# Side-chain swaps in a nanobody against the myosin-1 TH1 domain

The target was the TH1 domain of myosin-1 from *Yarrowia lipolytica*. Its site combined two phenylalanines in a helix with aliphatic and polar residues on nearby strands and loops.

Target sequence: RRTYSLIGYRRFQGDYLGCNNGSGFGDFLMKQIGVTDKVFFSCRGQLQQSRLGRSSVRVPRTFILTKNNFYVVAQQIHQKQLVVTNEYTIPVRNITHMSMSNLRDDWFCLNQASSPYGDQLMWCVFKTELAVQLRVVKPGVDIRIGPQIDYFKKQGKKASVKFQKTTTLQTKFDMYKSGSVQVPPGA

Starting nanobody (VHH) sequence: QLQLVESGGGLVQAGGSLRLSCTASGSADLMGWFRQGPGKEREFVAVILLSLGITYYVDSVKGRFTISRDNAKNTLYLQMNSLKSEDTAVYYCAAFRGYSLSGKSYWGKGTRVTVSS

Predicted starting complex, target first:
Amino acid sequence: RRTYSLIGYRRFQGDYLGCNNGSGFGDFLMKQIGVTDKVFFSCRGQLQQSRLGRSSVRVPRTFILTKNNFYVVAQQIHQKQLVVTNEYTIPVRNITHMSMSNLRDDWFCLNQASSPYGDQLMWCVFKTELAVQLRVVKPGVDIRIGPQIDYFKKQGKKASVKFQKTTTLQTKFDMYKSGSVQVPPGA
Amino acid sequence: QLQLVESGGGLVQAGGSLRLSCTASGSADLMGWFRQGPGKEREFVAVILLSLGITYYVDSVKGRFTISRDNAKNTLYLQMNSLKSEDTAVYYCAAFRGYSLSGKSYWGKGTRVTVSS
Repeated sequence: RRTYSLIGYRRFQGDYLGCNNGSGFGDFLMKQIGVTDKVFFSCRGQLQQSRLGRSSVRVPRTFILTKNNFYVVAQQIHQKQLVVTNEYTIPVRNITHMSMSNLRDDWFCLNQASSPYGDQLMWCVFKTELAVQLRVVKPGVDIRIGPQIDYFKKQGKKASVKFQKTTTLQTKFDMYKSGSVQVPPGA
Repeated sequence: QLQLVESGGGLVQAGGSLRLSCTASGSADLMGWFRQGPGKEREFVAVILLSLGITYYVDSVKGRFTISRDNAKNTLYLQMNSLKSEDTAVYYCAAFRGYSLSGKSYWGKGTRVTVSS
């Protein structure tokens, strides 16, 4: 499955999941995580999930931005039930900057001053809209664009993901063991 | 009240494909497929959130099965590829009002799928 990041051409919709609607699935999610605040941005995306003793994997997650928090919400079928878990809450006041590569990919990180869980690497087709909405809720927040994303793992260990252009066409933007992501020629 | 009619079952060789269909007489929030193999309990296969198109699959079918919906025809599909003998079961279409698979539910009569080696 292939996806594209659209920079500069998409009309921003903000609340793609309908979290503010007062009914429907978006409202259901908000009630499940106990959040009543106005939603500035919501979308489906992916989280780079750490696994004990194994390579990390990209897993689907729902992202929800309010004035005070960015929520990373998991939704899974367990024992014939749809289980909703608020996996991470990233306070907006703790976000020092948002990191993205200077290439055409969907990776981003909301870097924090401190976190017991470290920084989370995430993936969202609408990351540019998220950057705009983040500046709405936190005016002046730094948006860092460069050839790599620097971040902290658990227990304060520094890490980075390097983004490199490739001449080969790829259908997948996964992180290699070397800590790099290869990005095919532009779209 | 809500009626579901499945079709598309049959006999197929391992490695083959089938497409199941389910036509619904009304609206629902979740729709999906469950299956019951010989001597086994009914198990979850796939479900789709109709309003947003979000899908969920049991691990054993990920990458092989695809759930989808034609909103204009009010029809749910399950495309089953790379079929294995353990996929042999009666497949039931199900619909749910609300966002819980344990809530108010509606079921079809089922369609049989047999995968031969």

All structures and binding outcomes described here were computed, and none was measured. Numbering is sequential along each chain and follows no antibody scheme.

In the starting model, binder Leu49, Leu52 and Tyr99 gathered around target Phe25, while binder Phe44, Val47, Tyr56 and Leu101 met target Ile77. Each candidate was made from and compared with the baseline, the best design up to that point.

## p.Val47Trp and p.Tyr99Val

The candidate carrying p.Val47Trp and p.Tyr99Val underperformed the starting design by a wide margin in silico. Binder Val47 had rested on target Ile77, and Tyr99 had covered target Gly24, Phe25 and Phe28 while hydrogen-bonding to the Phe25 backbone. No reliable pose remained. Crowding at 47 or loss of the ring at 99 could have been responsible.

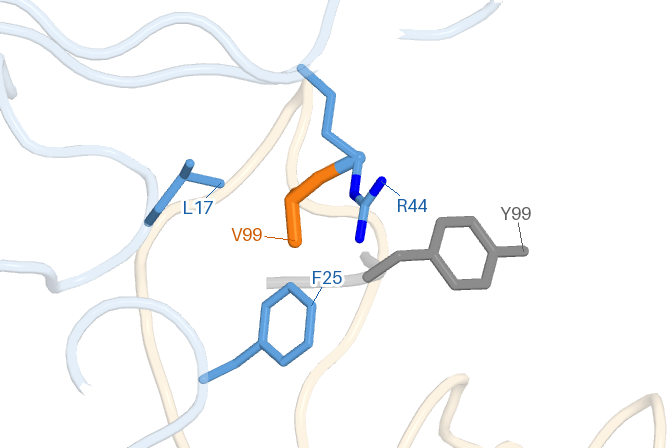
The p.Tyr99Val swap near target Leu17, Phe25 and Arg44 (blue), with the old binder laid onto the new pose, the old side chain gray and the new one orange. The close-ups each come from a single predicted structure, whose polar contacts are dashed; only those that persist from model to model count as bonds in the text.

## p.Leu49Ile and p.Leu52Gly

Together, p.Leu49Ile and p.Leu52Gly underperformed in silico. Both binder leucines had touched target Phe25, with Leu52 also reaching target Leu17, and the candidate could not be placed with confidence. Glycine removes a hydrophobic side chain and isoleucine moves a branch toward the backbone, so either may have spoiled the fit.

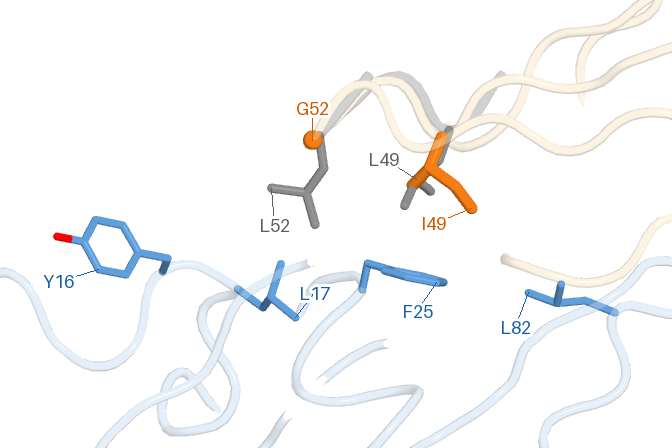
The p.Leu49Ile and p.Leu52Gly swaps with target Tyr16, Leu17, Phe25 and Leu82.

## p.Ser51Ala and p.Ser102Thr

The pair p.Ser51Ala and p.Ser102Thr slightly outperformed the starting design in silico and became the baseline. Both serines had only grazed the target. Binder Ala51 now lay against target Phe25, while Thr102 met target Lys80 and hydrogen-bonded to Gln81, plausibly because threonine adds a methyl group while keeping a hydroxyl.

Elsewhere, binder Leu49 reached target Leu82, the Leu52 backbone bonded to target Arg44, and Ile54 shifted from target Arg44 to Pro60. Binder Phe44 and Tyr99 lost touch with target Ile77 and Gly24, respectively.

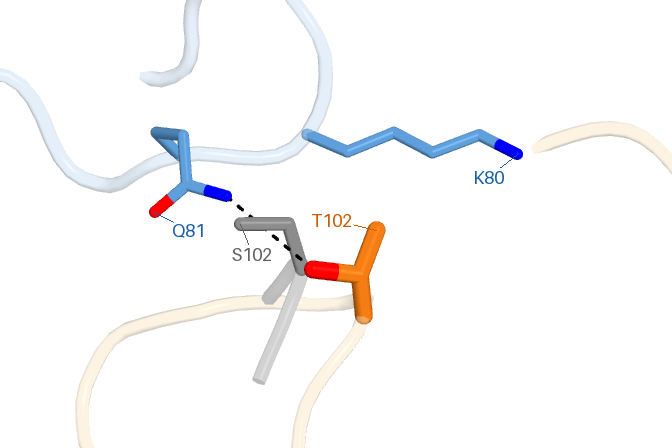
The p.Ser102Thr swap with target Lys80 and Gln81.

## p.Ile54Val

With p.Ile54Val, the candidate greatly underperformed the baseline in silico. Binder Ile54 had leaned on target Pro60, and valine gave no trustworthy pose. That single contact did not readily explain so large a cost for removing one carbon.

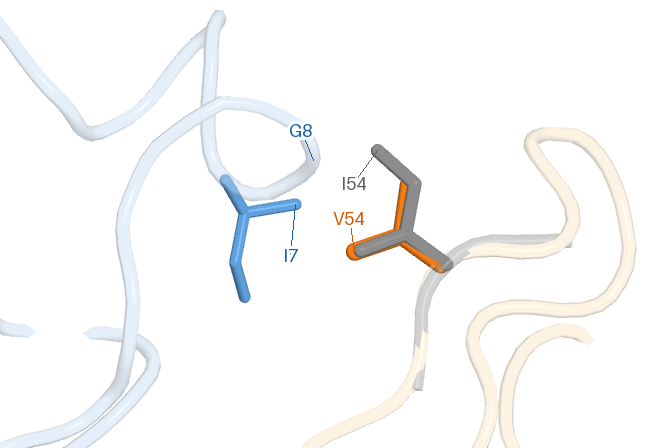
The p.Ile54Val swap with target Ile7 and Gly8, the old binder overlaid on the new pose.

## p.Leu52Thr and p.Ile54Thr

Combining p.Leu52Thr with p.Ile54Thr produced a candidate that underperformed severely in silico. Binder Leu52 had contacted target Phe25 and, through its backbone, Arg44, while Ile54 had contacted target Pro60. The new placement was uncertain. Both side chains became smaller and more polar, and their effects could not be separated here.

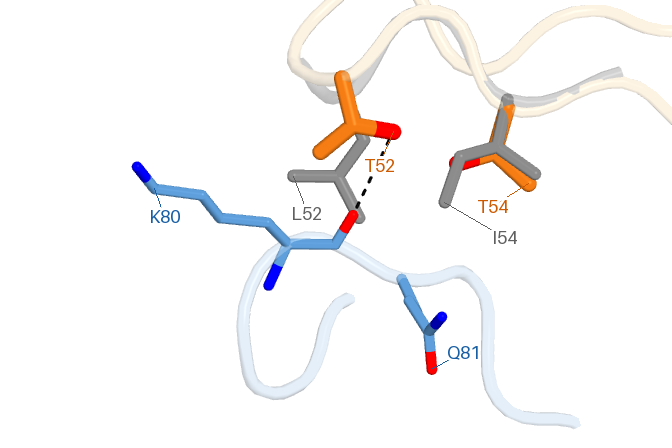
The p.Leu52Thr and p.Ile54Thr swaps with target Lys80 and Gln81, the old binder overlaid on the new pose.

## p.Ala51Ile

The p.Ala51Ile swap roughly matched the baseline in silico and was not kept. Like alanine, isoleucine touched target Phe25, although binder Tyr56 lost its contact with target Leu82. Position 51 apparently had room for extra bulk without profiting from it.

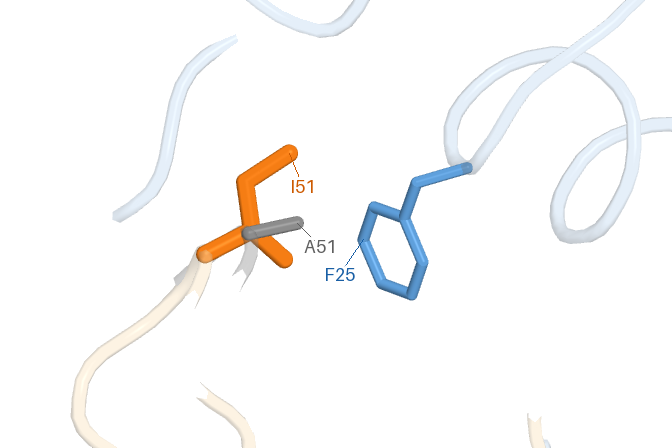
The p.Ala51Ile swap with target Phe25.

## p.Tyr99Arg and p.Ser100Tyr

In silico, p.Tyr99Arg with p.Ser100Tyr underperformed heavily. Binder Tyr99 had nestled among target Phe25, Phe28 and Leu82, bonding to the backbones of Phe25 and Leu82, and Ser100 had hydrogen-bonded to target Gln81. No dependable pose emerged. A charge in that hydrophobic patch, or a large ring in place of a small serine, could have disrupted the loop.

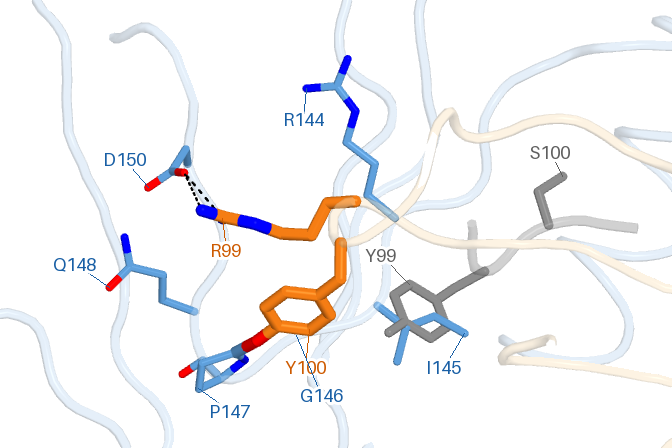
The p.Tyr99Arg and p.Ser100Tyr swaps with target Arg144 to Gln148 and Asp150, the old binder overlaid on the new pose.

## p.Tyr99Met

The single swap p.Tyr99Met underperformed by a large margin in silico. Tyrosine's contacts with target Phe25, Phe28 and Leu82 gave way to an unresolved placement. Hydrophobicity alone seemed insufficient, since flexible methionine offers neither a flat ring nor a hydroxyl.

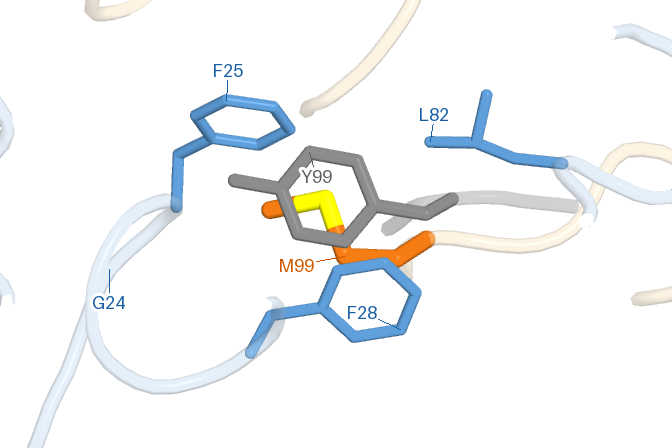
The p.Tyr99Met swap with target Gly24, Phe25, Phe28 and Leu82.

## p.Gly53Gln

The p.Gly53Gln candidate underperformed in silico. Binder Gly53 had only brushed target Arg44, whereas Gln53 bonded to it through the backbone. Binder Phe44, Leu52 and Tyr99 gained contacts, but Val47, Leu49 and Ala51 came away from target Ile77, Leu82 and Phe25, respectively. Glycine may have allowed a loop shape that seated these hydrophobic residues better.

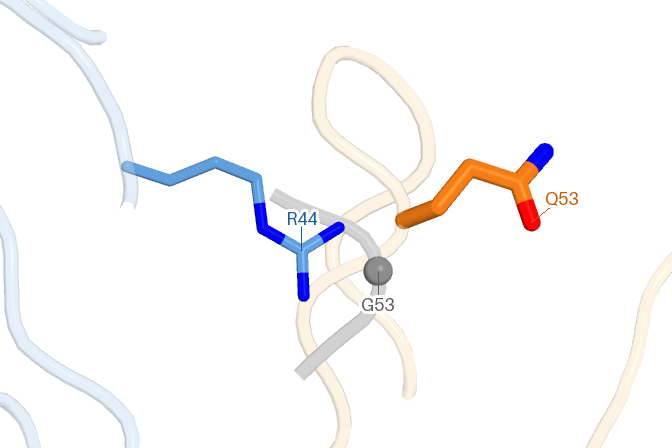
The p.Gly53Gln swap with target Arg44.

## p.Tyr99Trp

Introducing p.Tyr99Trp left the candidate underperforming in silico. Tryptophan covered target Gly24, Phe25, Phe28 and Leu82 but lacked tyrosine's hydrogen bonds to the target backbone, and neighbouring contacts rearranged. The penalty was smaller than for methionine, suggesting that an aromatic ring preserved the pose while tyrosine's size and hydroxyl suited it better.

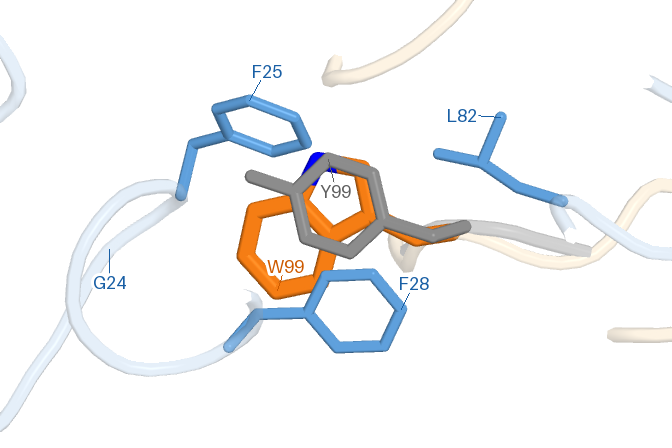
The p.Tyr99Trp swap with target Gly24, Phe25, Phe28 and Leu82.

## p.Leu50Val

By a slight margin, p.Leu50Val outperformed the baseline in silico and was carried forward. Neither residue made a persistent contact with the target, so direct contacts did not explain the gain.

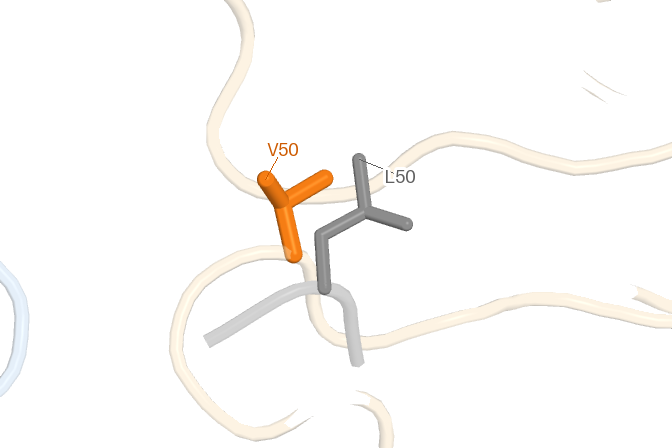
The p.Leu50Val swap, with no target residue near enough to be drawn.

## p.Tyr56Leu and p.Tyr99His

The candidate with p.Tyr56Leu and p.Tyr99His greatly underperformed the new baseline in silico. Binder Tyr56 had spanned target Gln75, Gln76, Ile77 and Leu82, and Tyr99 had met target Phe25, Phe28 and Leu82. Without these two broad rings no convincing pose formed, though neither swap could be singled out.

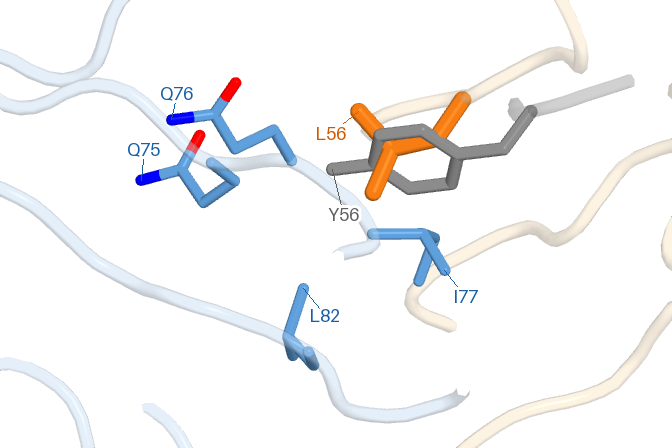
The p.Tyr56Leu swap with target Gln75, Gln76, Ile77 and Leu82.

## p.Leu49Ile and p.Leu52Gly on the Val50 baseline

Repeated on this baseline, p.Leu49Ile and p.Leu52Gly underperformed sharply in silico. Binder Leu49 had bridged target Phe25 and Leu82, while Leu52 had touched Phe25 and made a backbone bond to target Arg44. The pose was again unreliable, consistent with a need for at least one of these leucines.

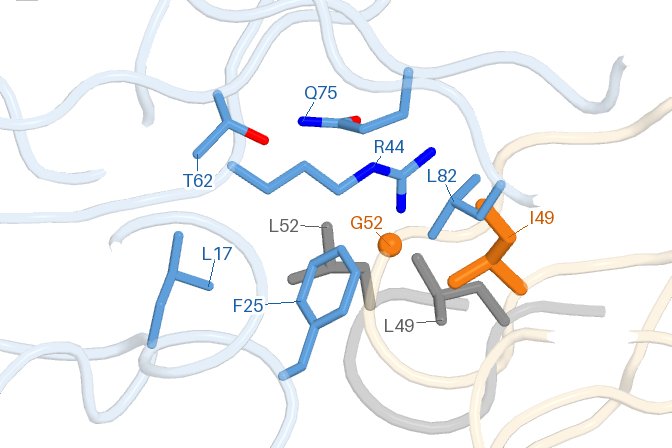
The p.Leu49Ile and p.Leu52Gly swaps with target Leu17, Phe25, Arg44, Thr62, Gln75 and Leu82.

## p.Ala51Ser

The reversion p.Ala51Ser came out about level in silico, and alanine stayed. Serine only skimmed target Phe25. Binder Leu49 and Tyr99 lost contact with target Leu82, while Phe44, Ile54 and Tyr99 regained starting contacts. The tie hinted that Thr102 had supplied the earlier small gain, although the background now differed.

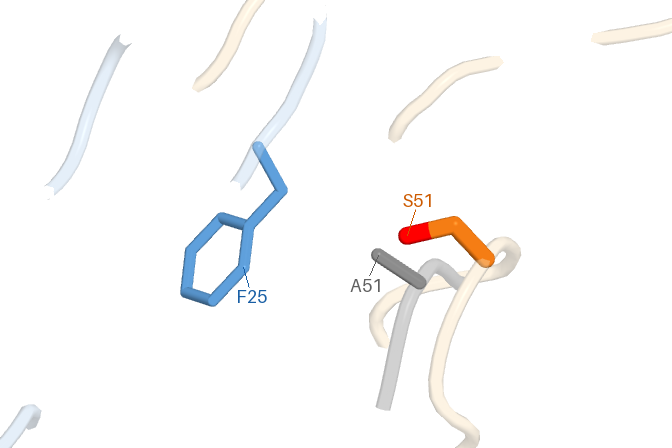
The p.Ala51Ser swap with target Phe25.

## p.Thr102Tyr

With p.Thr102Tyr, the design underperformed drastically in silico. Binder Thr102 had sat against target Lys80 and hydrogen-bonded to Gln81, and tyrosine yielded no credible pose. Since serine and threonine were both accommodated, the ring was probably too large or held its hydroxyl too far out.

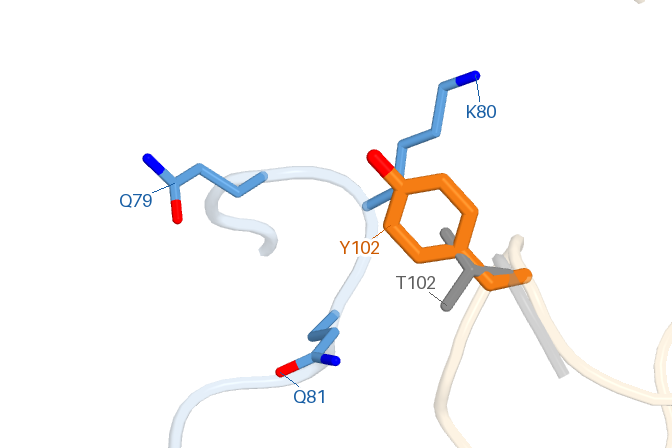
The p.Thr102Tyr swap with target Gln79, Lys80 and Gln81.

## p.Ile54Thr

On its own, p.Ile54Thr outperformed the baseline by a wide margin in silico and was kept. In this baseline, binder Ile54 had made only glancing contact with target Arg44 and Gln75. Thr54 settled against target Pro60, and binder Leu52 reached target Thr62.

Similarly sized valine had fared very poorly on an earlier baseline, so threonine's hydroxyl may have suited these partly polar surroundings, though no hydrogen bond from it appeared. The result also suggested that p.Leu52Thr, or the different background, lay behind the setback with two threonines.

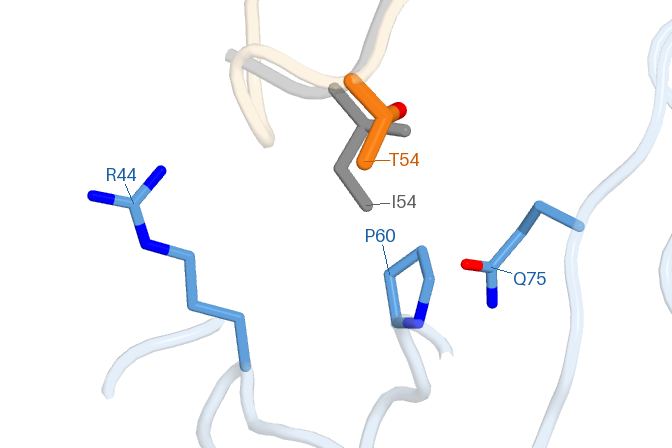
The p.Ile54Thr swap with target Arg44, Pro60 and Gln75.

## The design with p.Leu50Val, p.Ser51Ala, p.Ile54Thr and p.Ser102Thr

The best design overall carried these four swaps and far outperformed the starting nanobody in silico. Its interface was predicted with moderate confidence.

Final sequence: QLQLVESGGGLVQAGGSLRLSCTASGSADLMGWFRQGPGKEREFVAVILVALGTTYYVDSVKGRFTISRDNAKNTLYLQMNSLKSEDTAVYYCAAFRGYSLTGKSYWGKGTRVTVSS

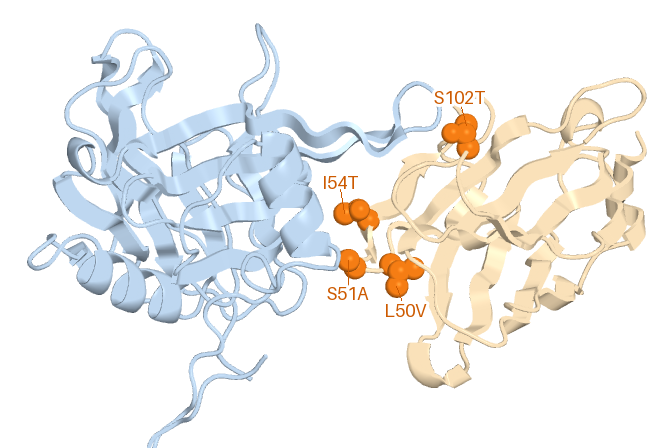
The whole final complex, with the target pale blue, the binder pale orange and the side chains changed from the start as orange spheres.

The predictions favored aromatic and aliphatic cover for target Phe25, Phe28 and Leu82. Binder Tyr99 met all three and hydrogen-bonded to the target backbone, supported by Leu49 and Leu52 around Phe25. Binder Tyr56 lay along target Gln75 to Ile77, with Val47 also against Ile77, although neither was tested alone.

Around this core, the models favored small hydroxyl-bearing residues: binder Thr54 against target Pro60, and binder Ser100 and Thr102 bonded to target Gln81. Between the latter two, Leu101 paired its backbone with that of target Lys80. Binder position 51 accepted serine, alanine or isoleucine, and valine was slightly preferred at 50.

The predictions argued against replacing binder Tyr99, even with tryptophan, and against glutamine at 53, valine at 54, a bulky ring at 102, or giving up Leu49 and Leu52 together.